The target is a bacterial DUF488 domain-containing protein: MKVYTVGTSKKNAEEFFGILKKADIEKIIDIRLNNRSQLLGFSKGQDLKYLCEKCHGIKYEYVPLLAPTKELLKKYQKDKDWSFYEAKFLRILESRPTIDIFQKTCGDVKNVCLLCSEPTPQHCHRRLVAEYIANHMDNVEIIHL

The starting binder is an antibody Fv: VH: QVQLQESGPGLVKPSETLSLTCTVSGFSIINQGWHWVRQAPGKGLEWLGVIYSKGNTKYNTPFTSRLTISVDTSKNQFSLKLSSVTAADTAVYYCARLGDPEQGHWGQGTLVTVSS VL: EIVLTQSPDFQSVTPKEKVTITCRASQSVLILLHWYQQKPDQSPKLLIKHAKEKVSGIPSRFSGSGSGTDFTLTINSLEAEDAATYYCQQNFSYPFTFGQGTKLEIK

Folding the sequences together gives this model.
């Protein structure tokens, strides 16, 4: 299976959905801690679900179980300590049945995409989730969009 | 239809190692978590641990020093070893699927008695 | 570790009565709370998953509700075959845990 990642920041809707269509994404897995803010525009969870499913034929599911805790995110926003964030977030993934959550969410789809806000994967939990999945499942390829 | 079946000795001497195997049929164990649960006579259900097909495990805290769960993907089996057993380890042992897909499938259970 | 506390521990009930069993989690498990029925000398049988999702083949008299920390299993018209021990179980966080059980007997 292929596990893609994507960020919503610095993209308009045309660019965002264009990327997803080019990669034949079947399902978006939204792993943001908060997807309800009106400031998210097209990427507000309710609107993103509608656009994905009704306009582009892409399944959408919000999975906050794969998001950081509020406390961890607040600390990182304050001090920008990626090493601490990475270590703590990996411990969160280890404490939960992350593979079971991911497998349930995927169902039978081949091309899934983990969604967060950051423009790049380097300092984003979407990369950590993708890598965790690849380290714990057979035949997983990671592709950052 | 997913089926799980425990196998192994029903009698184990104190201080020895309890060893059980679960055979899964009707479903591949690849990329799934597979669990062991036990129930002492007249008592509630106690989660022991989980294994994934790449060998990753999680054990319940009281058992971390005595418990080993292993997997054999070629036989579609996973196994339990509990070392240094005492009478307190006498229980019915179940293998189970506790997550989706196929959540809620359990083996029939096997009684293991720890006695001299 | 997430502790699941069931209430009551035991209840003797008349057929056709409504039975309510509660499960309280020591911290939020979202909707990752499941209900099992266990009859003597049998494996646990899954009744309800994800707080309220009835498993295929389970009678309509069984229902589940709740989210977060407070959950309820309801049997709307008890039948004699429902005499059993009932367990709630969470799979939100390792270690997975069960409630202590609720034993239902028929008067």
């Amino acid at each position: 299976m292929k596990v893609y990642t994507v960020g919503t920041s610095k993209k308009n809707a045309e660019e965002f959905f264009g990327i997803l269509k080019k990669a034949d994404i079947e399902k978006i897995i939204d792993i943001r801690l908060n997807n309800r803010s009106q400031l998210l525009g097209f990427s507000k969870g309710q609107d993103l679900k509608y656009l994905c499913e009704k306009c582009h034929g892409i399944k959408y599911e919000y999975v906050p179980l794969l998001a950081p805790t509020k406390e961890l995110l607040k600390k990182y926003q304050k001090d920008k300590d990626w090493s601490f964030y990475e270590a703590k977030f990996l411990r969160i993934l280890e404490s939960r049945p992350t593979i079971d959550i991911f497998q349930k969410t995927c169902g039978d789809v081949k091309n899934v995409c983990l969604l967060c806000s950051e423009p790049t994967p380097q300092h984003c939990h979407r990369r950590l989730v993708a890598e965790y999945i690849a380290n714990h499942m057979d035949n997983v390829e990671i592709i950052h969009l | 239809q997913v089926q799980l079946q425990e196998s192994g000795p029903g009698l184990v001497k104190p201080s020895e190692t309890l060893s059980l195997t679960c055979t899964v049929s009707g479903f591949s164990i690849i990329n799934q978590g597979w669990h062991w649960v036990r129930q002492a006579p007249g008592k509630g259900l106690e989660w022991l641990g989980v294994i994934y097909s790449k060998g990753n495990t999680k054990y319940n805290t009281p058992f971390t020093s005595r418990l080993t769960i292993s997997v054999d993907t070629s036989k579609n089996q996973f196994s339990l070893k509990l070392s240094s057993v005492t009478a307190a380890d006498t229980a019915v042992y179940y293998c189970a699927r506790l997550g989706d897909p196929e959540q809620g499938h359990w083996g029939q259970g096997t009684l293991v008695t720890v006695s001299s | 570790e997430i502790v699941l506390t069931q209430s009551p521990d035991f209840q003797s009930v008349t057929p056709k009565e409504k039975v309510t069993i509660t499960c309280r989690a020591s911290q939020s498990v979202l909707i990752l709370l499941h209900w099992y029925q266990q009859k003597p000398d049998q494996s646990p049988k899954l009744l309800i998953k994800h707080a309220k999702e009835k498993v295929s083949g389970i009678p309509s008299r069984f229902s589940g509700s709740g989210s977060g920390t407070d959950f309820t299993l309801t049997i709307n018209s008890l039948e004699a075959e429902d005499a059993a021990t009932y367990y709630c179980q969470q799979n939100f966080s390792y270690p997975f845990t069960f409630g202590q059980g609720t034993k239902l007997e028929i008067k």

Binder residues are marked HC for the heavy chain or LC for the light chain, and unmarked residues belong to the target. Numbering is sequential along each chain and follows no antibody scheme. All structures and outcomes here are computed predictions, not assay results.

The site centres on a partly helical stretch from Glu94 to Lys104, flanked by Leu65 and the segment from Asn135 to Asp138. The LC covers Leu65 and Ser95 through Pro97. The HC forms salt bridges to Glu94 and Asp100 and reaches across to His136 and Met137. Each design is compared with the parent sequence, meaning the best one so far.

We begin with LC Phe92Trp, in CDR-L3, where the phenylalanine rests against Leu65 and Arg96. Given this change, the model expects essentially unaltered binding, and the parent sequence stays. Tryptophan keeps both partners, but packing is lost elsewhere, at Leu65, Pro97 and Asp100. The larger ring seems to fit without any net benefit.

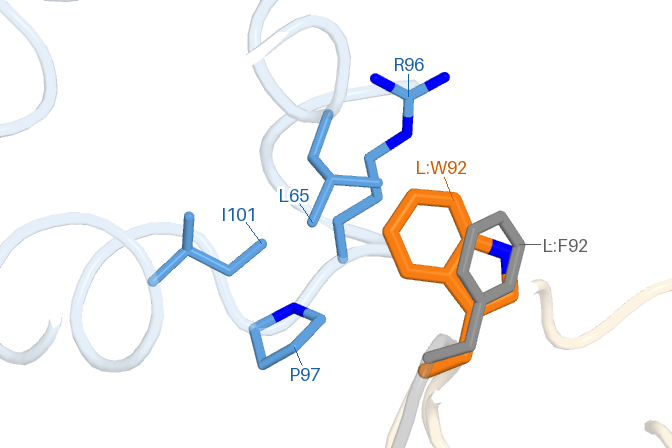
LC Phe92Trp beside Leu65, Arg96, Pro97 and Ile101, with the old side chain gray, the new one orange and target residues blue. The close-ups each come from a single predicted structure, whose polar contacts are dashed; a bond that most other predictions lack is treated as absent in the text.

The next design combines HC Tyr52His with HC Arg97Lys. The CDR-H2 tyrosine lies against Ile99 and Asp100, and the CDR-H3 arginine forms a salt bridge to Asp100. In this variant, the predicted interaction is greatly weakened, and the pair is dropped. No reliable bound structure emerges. Both changes may disturb the hold on Asp100, but their effects cannot be separated.

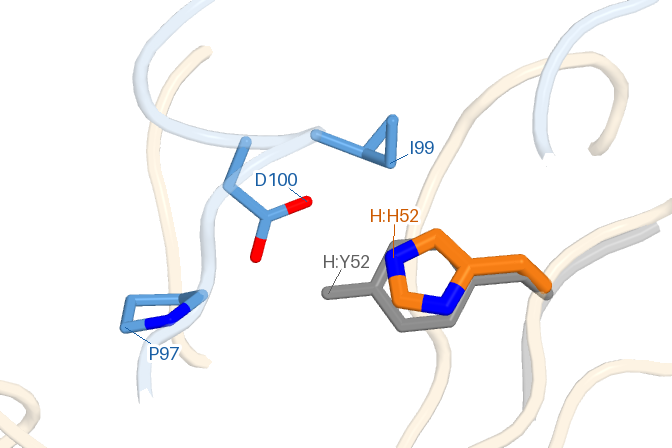
HC Tyr52His with target Pro97, Ile99 and Asp100.

HC Tyr52Phe removes only the hydroxyl from that ring beside Ile99 and Asp100. The change is predicted to make the antibody bind far worse, and it is not kept. The model cannot place this variant with confidence. Since the ring remains, we can infer that the hydroxyl matters, perhaps as a hydrogen bond donor to Asp100.

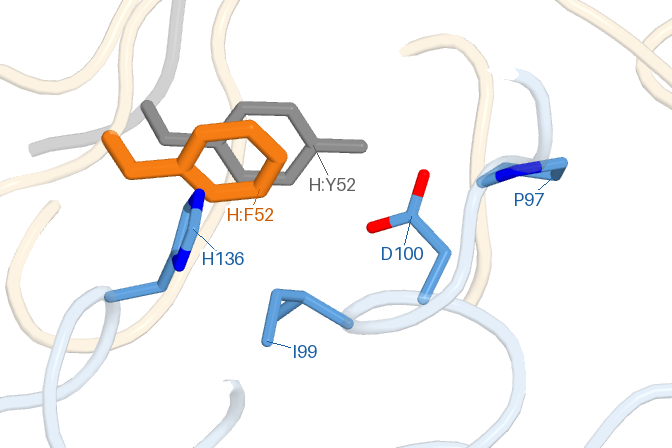
HC Tyr52Phe with target Pro97, Ile99, Asp100 and His136.

LC Asn91Asp alters a CDR-L3 residue that only grazes Pro97. Here the model expects sharply diminished binding, so the asparagine stays. There is no dependable structure, and so slight a contact does not explain the loss. One possibility is that a negative charge is poorly tolerated among the antibody's own loops.

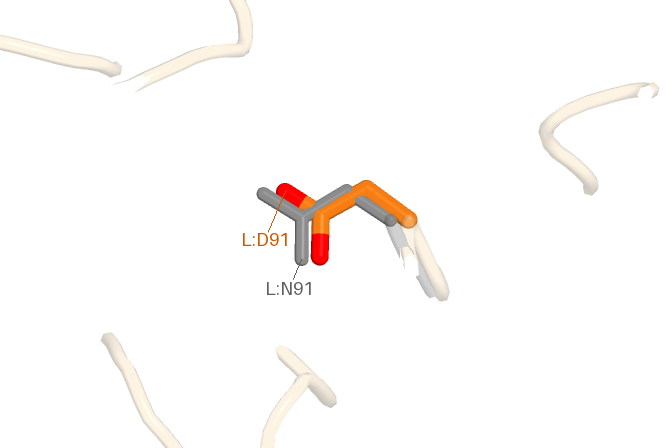
LC Asn91Asp laid onto the parent's pose, with no target residue near enough to draw.

In CDR-L1, LC Leu30Tyr replaces a leucine that leans on Leu65. The modelled interaction is strengthened, and this design becomes the parent sequence. Tyrosine meets the same target residue, and its broad ring may cover that hydrophobic side chain more fully.

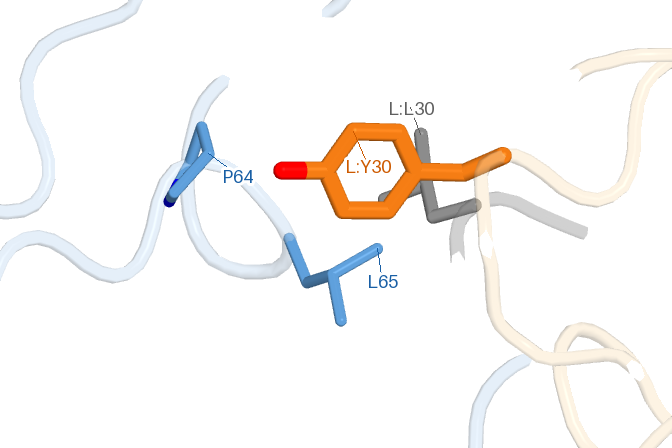
LC Leu30Tyr with target Pro64 and Leu65.

Now consider HC Gln32Lys together with LC Ser93Val. The CDR-H1 glutamine brushes Asp100 and Gln103, while the CDR-L3 serine hydrogen bonds to the Ser95 backbone. The pair is predicted to make the antibody bind better, and both are carried forward. Lysine keeps the same faint contacts, valine only skims Ser95 and Arg96, and HC Lys54 loses its packing against Asp138. These contacts do not explain the gain, and neither change can be credited alone.

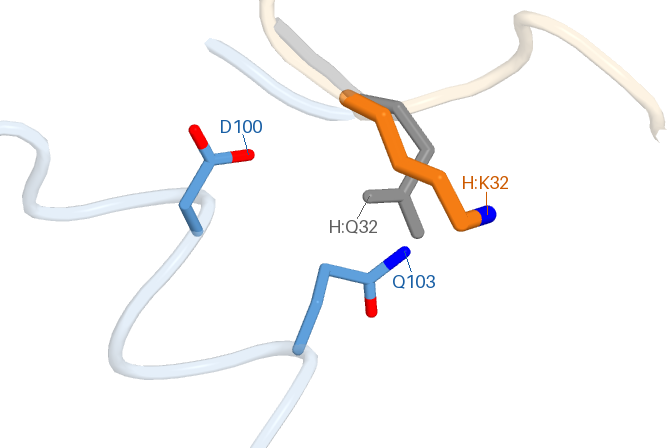
HC Gln32Lys with target Asp100 and Gln103.

HC Asp100Ala shortens the antibody's own aspartate in CDR-H3, which sits against Lys104. Given this change, the model expects diminished binding, and the parent sequence stands. Alanine still touches Lys104. The carboxylate may therefore supply a useful attraction to the lysine, even without a defined salt bridge.

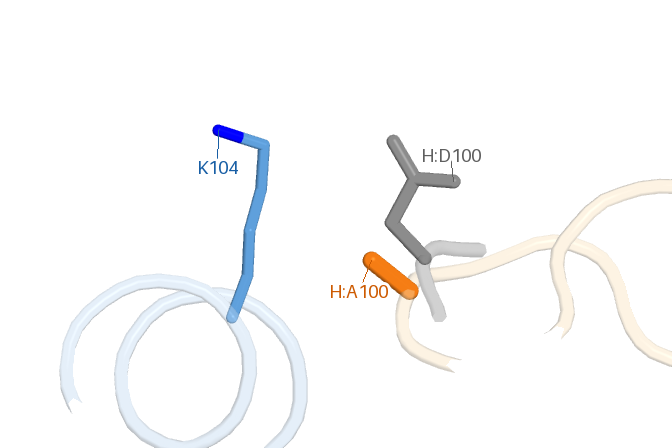
HC Asp100Ala with target Lys104.

Another design pairs HC Arg97His with LC Tyr94His. The arginine bridges to Asp100. The CDR-L3 tyrosine lies along Ser95, Arg96 and Pro97, with a hydrogen bond between its backbone and that of Ser95. In this variant, the computed interaction is much weaker, and neither change is kept. HC His97 hardly reaches Asp100. LC His94 retains the backbone bond and adds a bond to the Glu94 backbone, but loses the tyrosine's packing. Meanwhile HC Lys58 loses its own hydrogen bond to Glu94, and LC Val93 settles against Ser95. The missing salt bridge and ring contacts could both contribute.

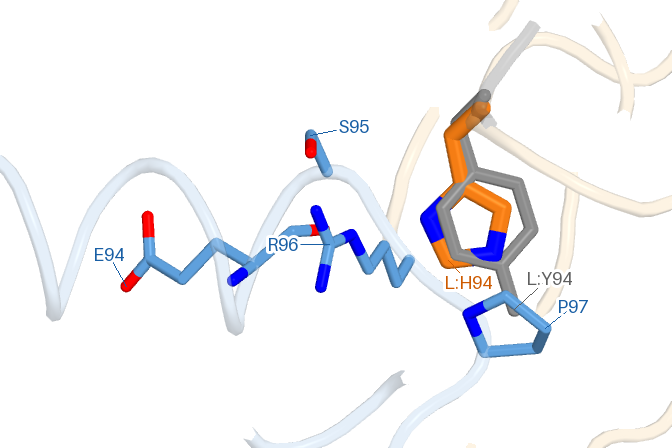
LC Tyr94His with target Glu94, Ser95, Arg96 and Pro97.

HC Asp100Tyr puts an aromatic ring in place of the aspartate next to Lys104. It is predicted to make the antibody bind far worse and is set aside. The model finds no trustworthy arrangement for the complex. As with alanine, the charge is gone, and the added bulk may also crowd the loop.

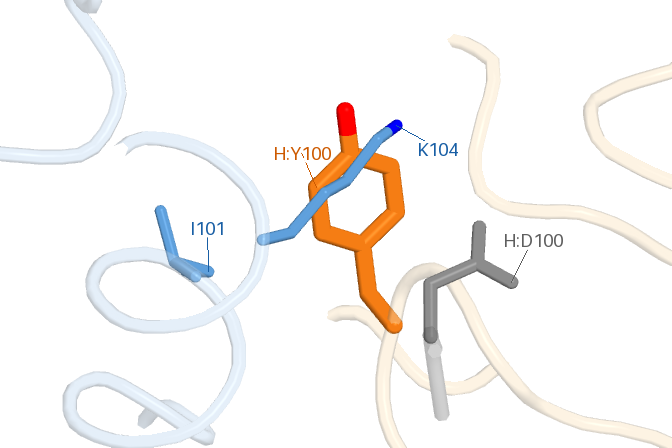
HC Asp100Tyr laid onto the parent's pose, with target Ile101 and Lys104.

Next, HC Asn56Glu accompanies LC Phe92Trp. In the current parent sequence, the CDR-H2 asparagine has only a glancing contact with His136, and the phenylalanine lies against Leu65 and Arg96. The model expects greatly diminished binding, and both changes are discarded. No reliable structure is available. Tryptophan alone is roughly neutral in the starting sequence, so suspicion falls on the glutamate, although the different background prevents a firm assignment.

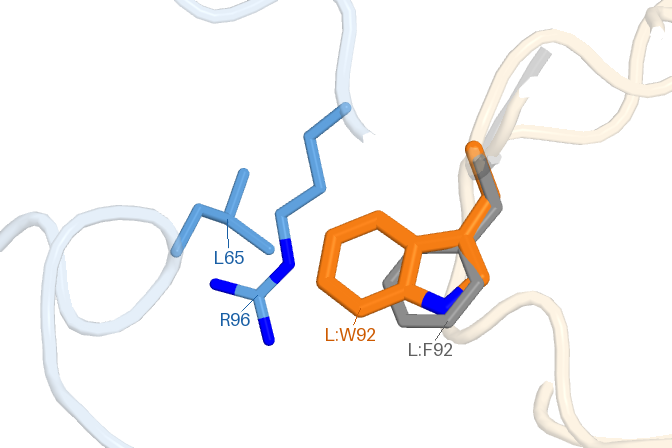
LC Phe92Trp with target Leu65 and Arg96.

HC Gly99Tyr adds a side chain at a CDR-H3 position with no consistent target contact. In this variant, the predicted interaction is strengthened, and the change enters the parent sequence. The ring lies against Pro97, Asp100 and Ile101. HC Asn31 also gains packing with Gln103, and HC Pro101 with Lys104, while LC Tyr94 loses its packing with Ser95. Tyrosine probably fills unused space over a partly hydrophobic surface.

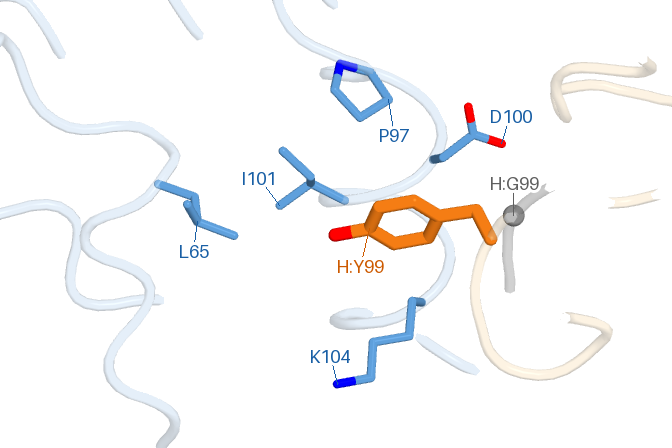
HC Gly99Tyr with target Leu65, Pro97, Asp100, Ile101 and Lys104.

HC Lys54Arg and HC Pro101Trp come together. The CDR-H2 lysine hydrogen bonds to the Asn135 backbone, lies along His136 and Met137, and forms a salt bridge to Asp138. The CDR-H3 proline touches Lys104. The pair is predicted to make the antibody bind worse and is not retained. Arginine reproduces the lysine's contacts, whereas tryptophan finds no stable partner. That suggests, without proving, that replacing the compact, rigid proline is the costly part.

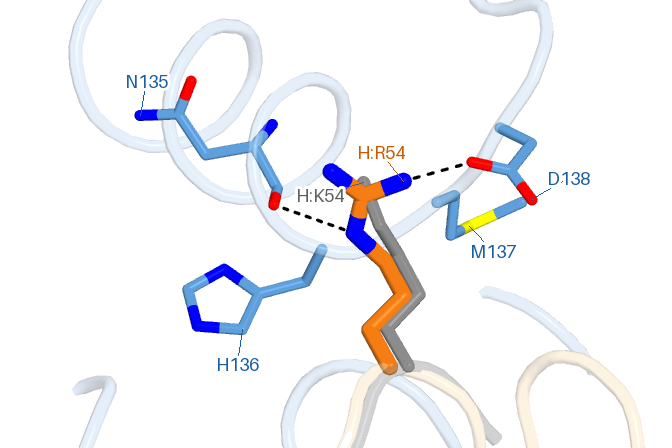
HC Lys54Arg with target Asn135, His136, Met137 and Asp138.

HC Gly33Tyr changes a CDR-H1 glycine whose backbone hydrogen bonds to Asp100. Given this change, the model expects diminished binding, so glycine stays. The new tyrosine contacts Pro97, Ile99 and Asp100 and bonds to the backbones of Thr98 and Ile99, while LC Tyr94 regains packing with Ser95. However, the original backbone bond disappears, HC Asn31 loses packing with Gln103, and HC Tyr52 trades its hydrogen bond and packing at Asp100 for contacts with His136. The added contacts apparently cannot repay the disruption around Asp100.

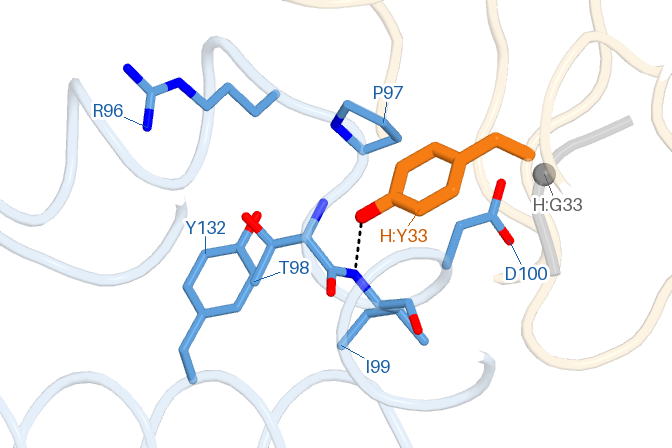
HC Gly33Tyr with target Arg96 through Asp100 and Tyr132.

HC Lys32Arg with HC Asp100Thr replaces a lysine that grazes target Asp100 and an aspartate that rests on Lys104. The modelled interaction is about preserved, and the parent sequence is unchanged. Arginine now meets Gln103 and threonine still touches Lys104, but HC Asn31 loses its Gln103 packing and HC Lys54 its bond to Asn135. Gains and losses may cancel. At least in this combination, HC position 100 can do without a negative charge.

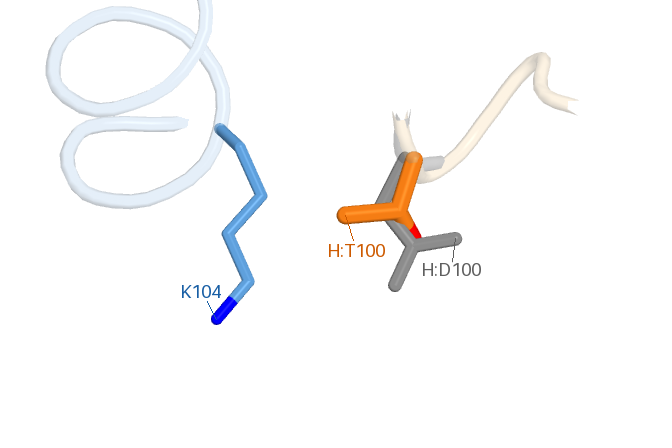
HC Asp100Thr with target Lys104.

LC Tyr94Val removes the ring that covers Arg96 and Pro97, at a residue whose backbone pairs with Ser95. The change is predicted to make the antibody bind worse, and tyrosine is retained. Valine keeps only the backbone bond, and HC Pro101 also loses its packing with Lys104. As with histidine here, the smaller side chain seems unable to cover the same surface.

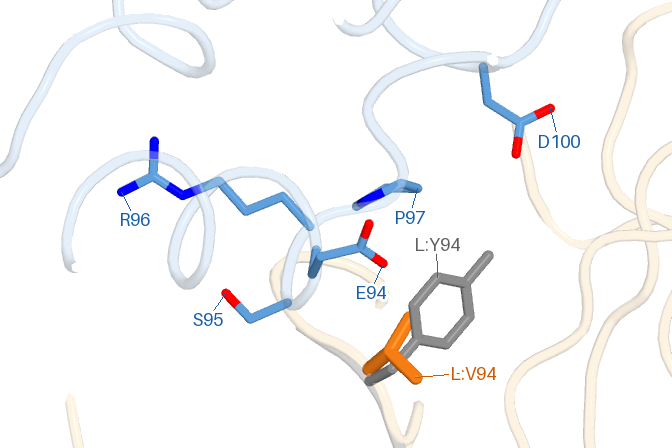
LC Tyr94Val with target Glu94 through Pro97 and Asp100.

HC Lys32Arg and HC Lys54Arg exchange the lysine near Asp100 and the one spanning Asn135 to Asp138. Given both, the model expects roughly unaltered binding, and the parent sequence stays. HC Arg32 takes up packing with Gln103 as HC Asn31 loses it. HC Arg54 keeps the packing and salt bridge but lacks the Asn135 bond. Either long, positive side chain appears acceptable at these positions.

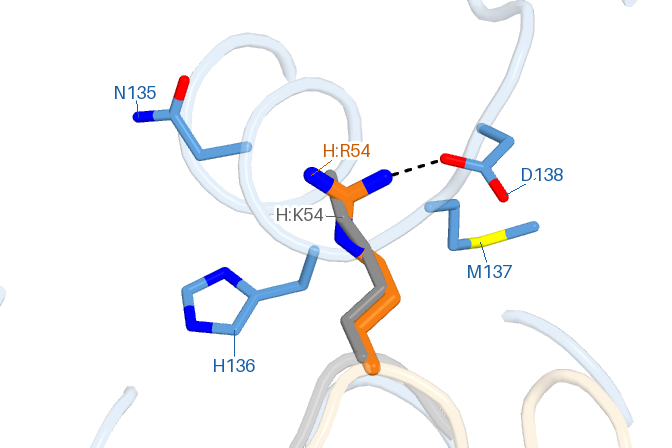
HC Lys54Arg beside the target segment from Asn135 to Asp138.

The best design overall carries LC Leu30Tyr, LC Ser93Val, HC Gln32Lys and HC Gly99Tyr. It has a confidently modelled interface and is predicted to bind far better than the start: VH: QVQLQESGPGLVKPSETLSLTCTVSGFSIINKGWHWVRQAPGKGLEWLGVIYSKGNTKYNTPFTSRLTISVDTSKNQFSLKLSSVTAADTAVYYCARLYDPEQGHWGQGTLVTVSS VL: EIVLTQSPDFQSVTPKEKVTITCRASQSVYILLHWYQQKPDQSPKLLIKHAKEKVSGIPSRFSGSGSGTDFTLTINSLEAEDAATYYCQQNFVYPFTFGQGTKLEIK

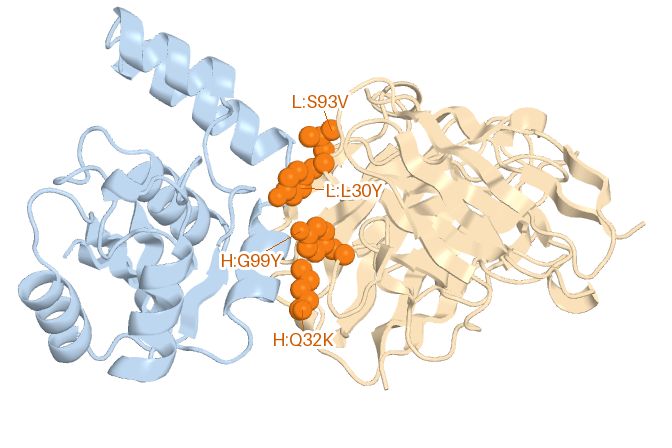
The whole final complex, with the target pale blue, the binder pale orange and side chains that differ from the start as orange spheres.

For this target, the predictions favor a precise polar network around Asp100, built from the HC Gly33 backbone, the HC Tyr52 hydroxyl and the charge of HC Arg97. Around it they favor aromatic cover, with HC Tyr99 over Pro97 and Ile101, LC Tyr94 over Arg96 and Pro97, and LC Phe96 against Pro97. Leu65 takes the hydrophobic LC Leu32 and LC Phe92. Tyrosine is also preferred at LC position 30, although it is not among the final design's main contacts, and HC Lys32 and LC Val93 are supported only as a pair.

At the edges, the predictions favor positive side chains at HC positions 54 and 58, facing Asp138 and Glu94, and compact residues beside Lys104, such as HC Asp100 and HC Pro101. They disfavor a bulky ring at HC position 33 or 100, alanine at HC position 100, a smaller residue at LC position 94, loss of the HC Tyr52 hydroxyl, and a new negative charge at LC position 91 or possibly HC position 56. Added bulk looks most useful where it reaches uncovered surface and leaves the bonds to target Asp100 intact.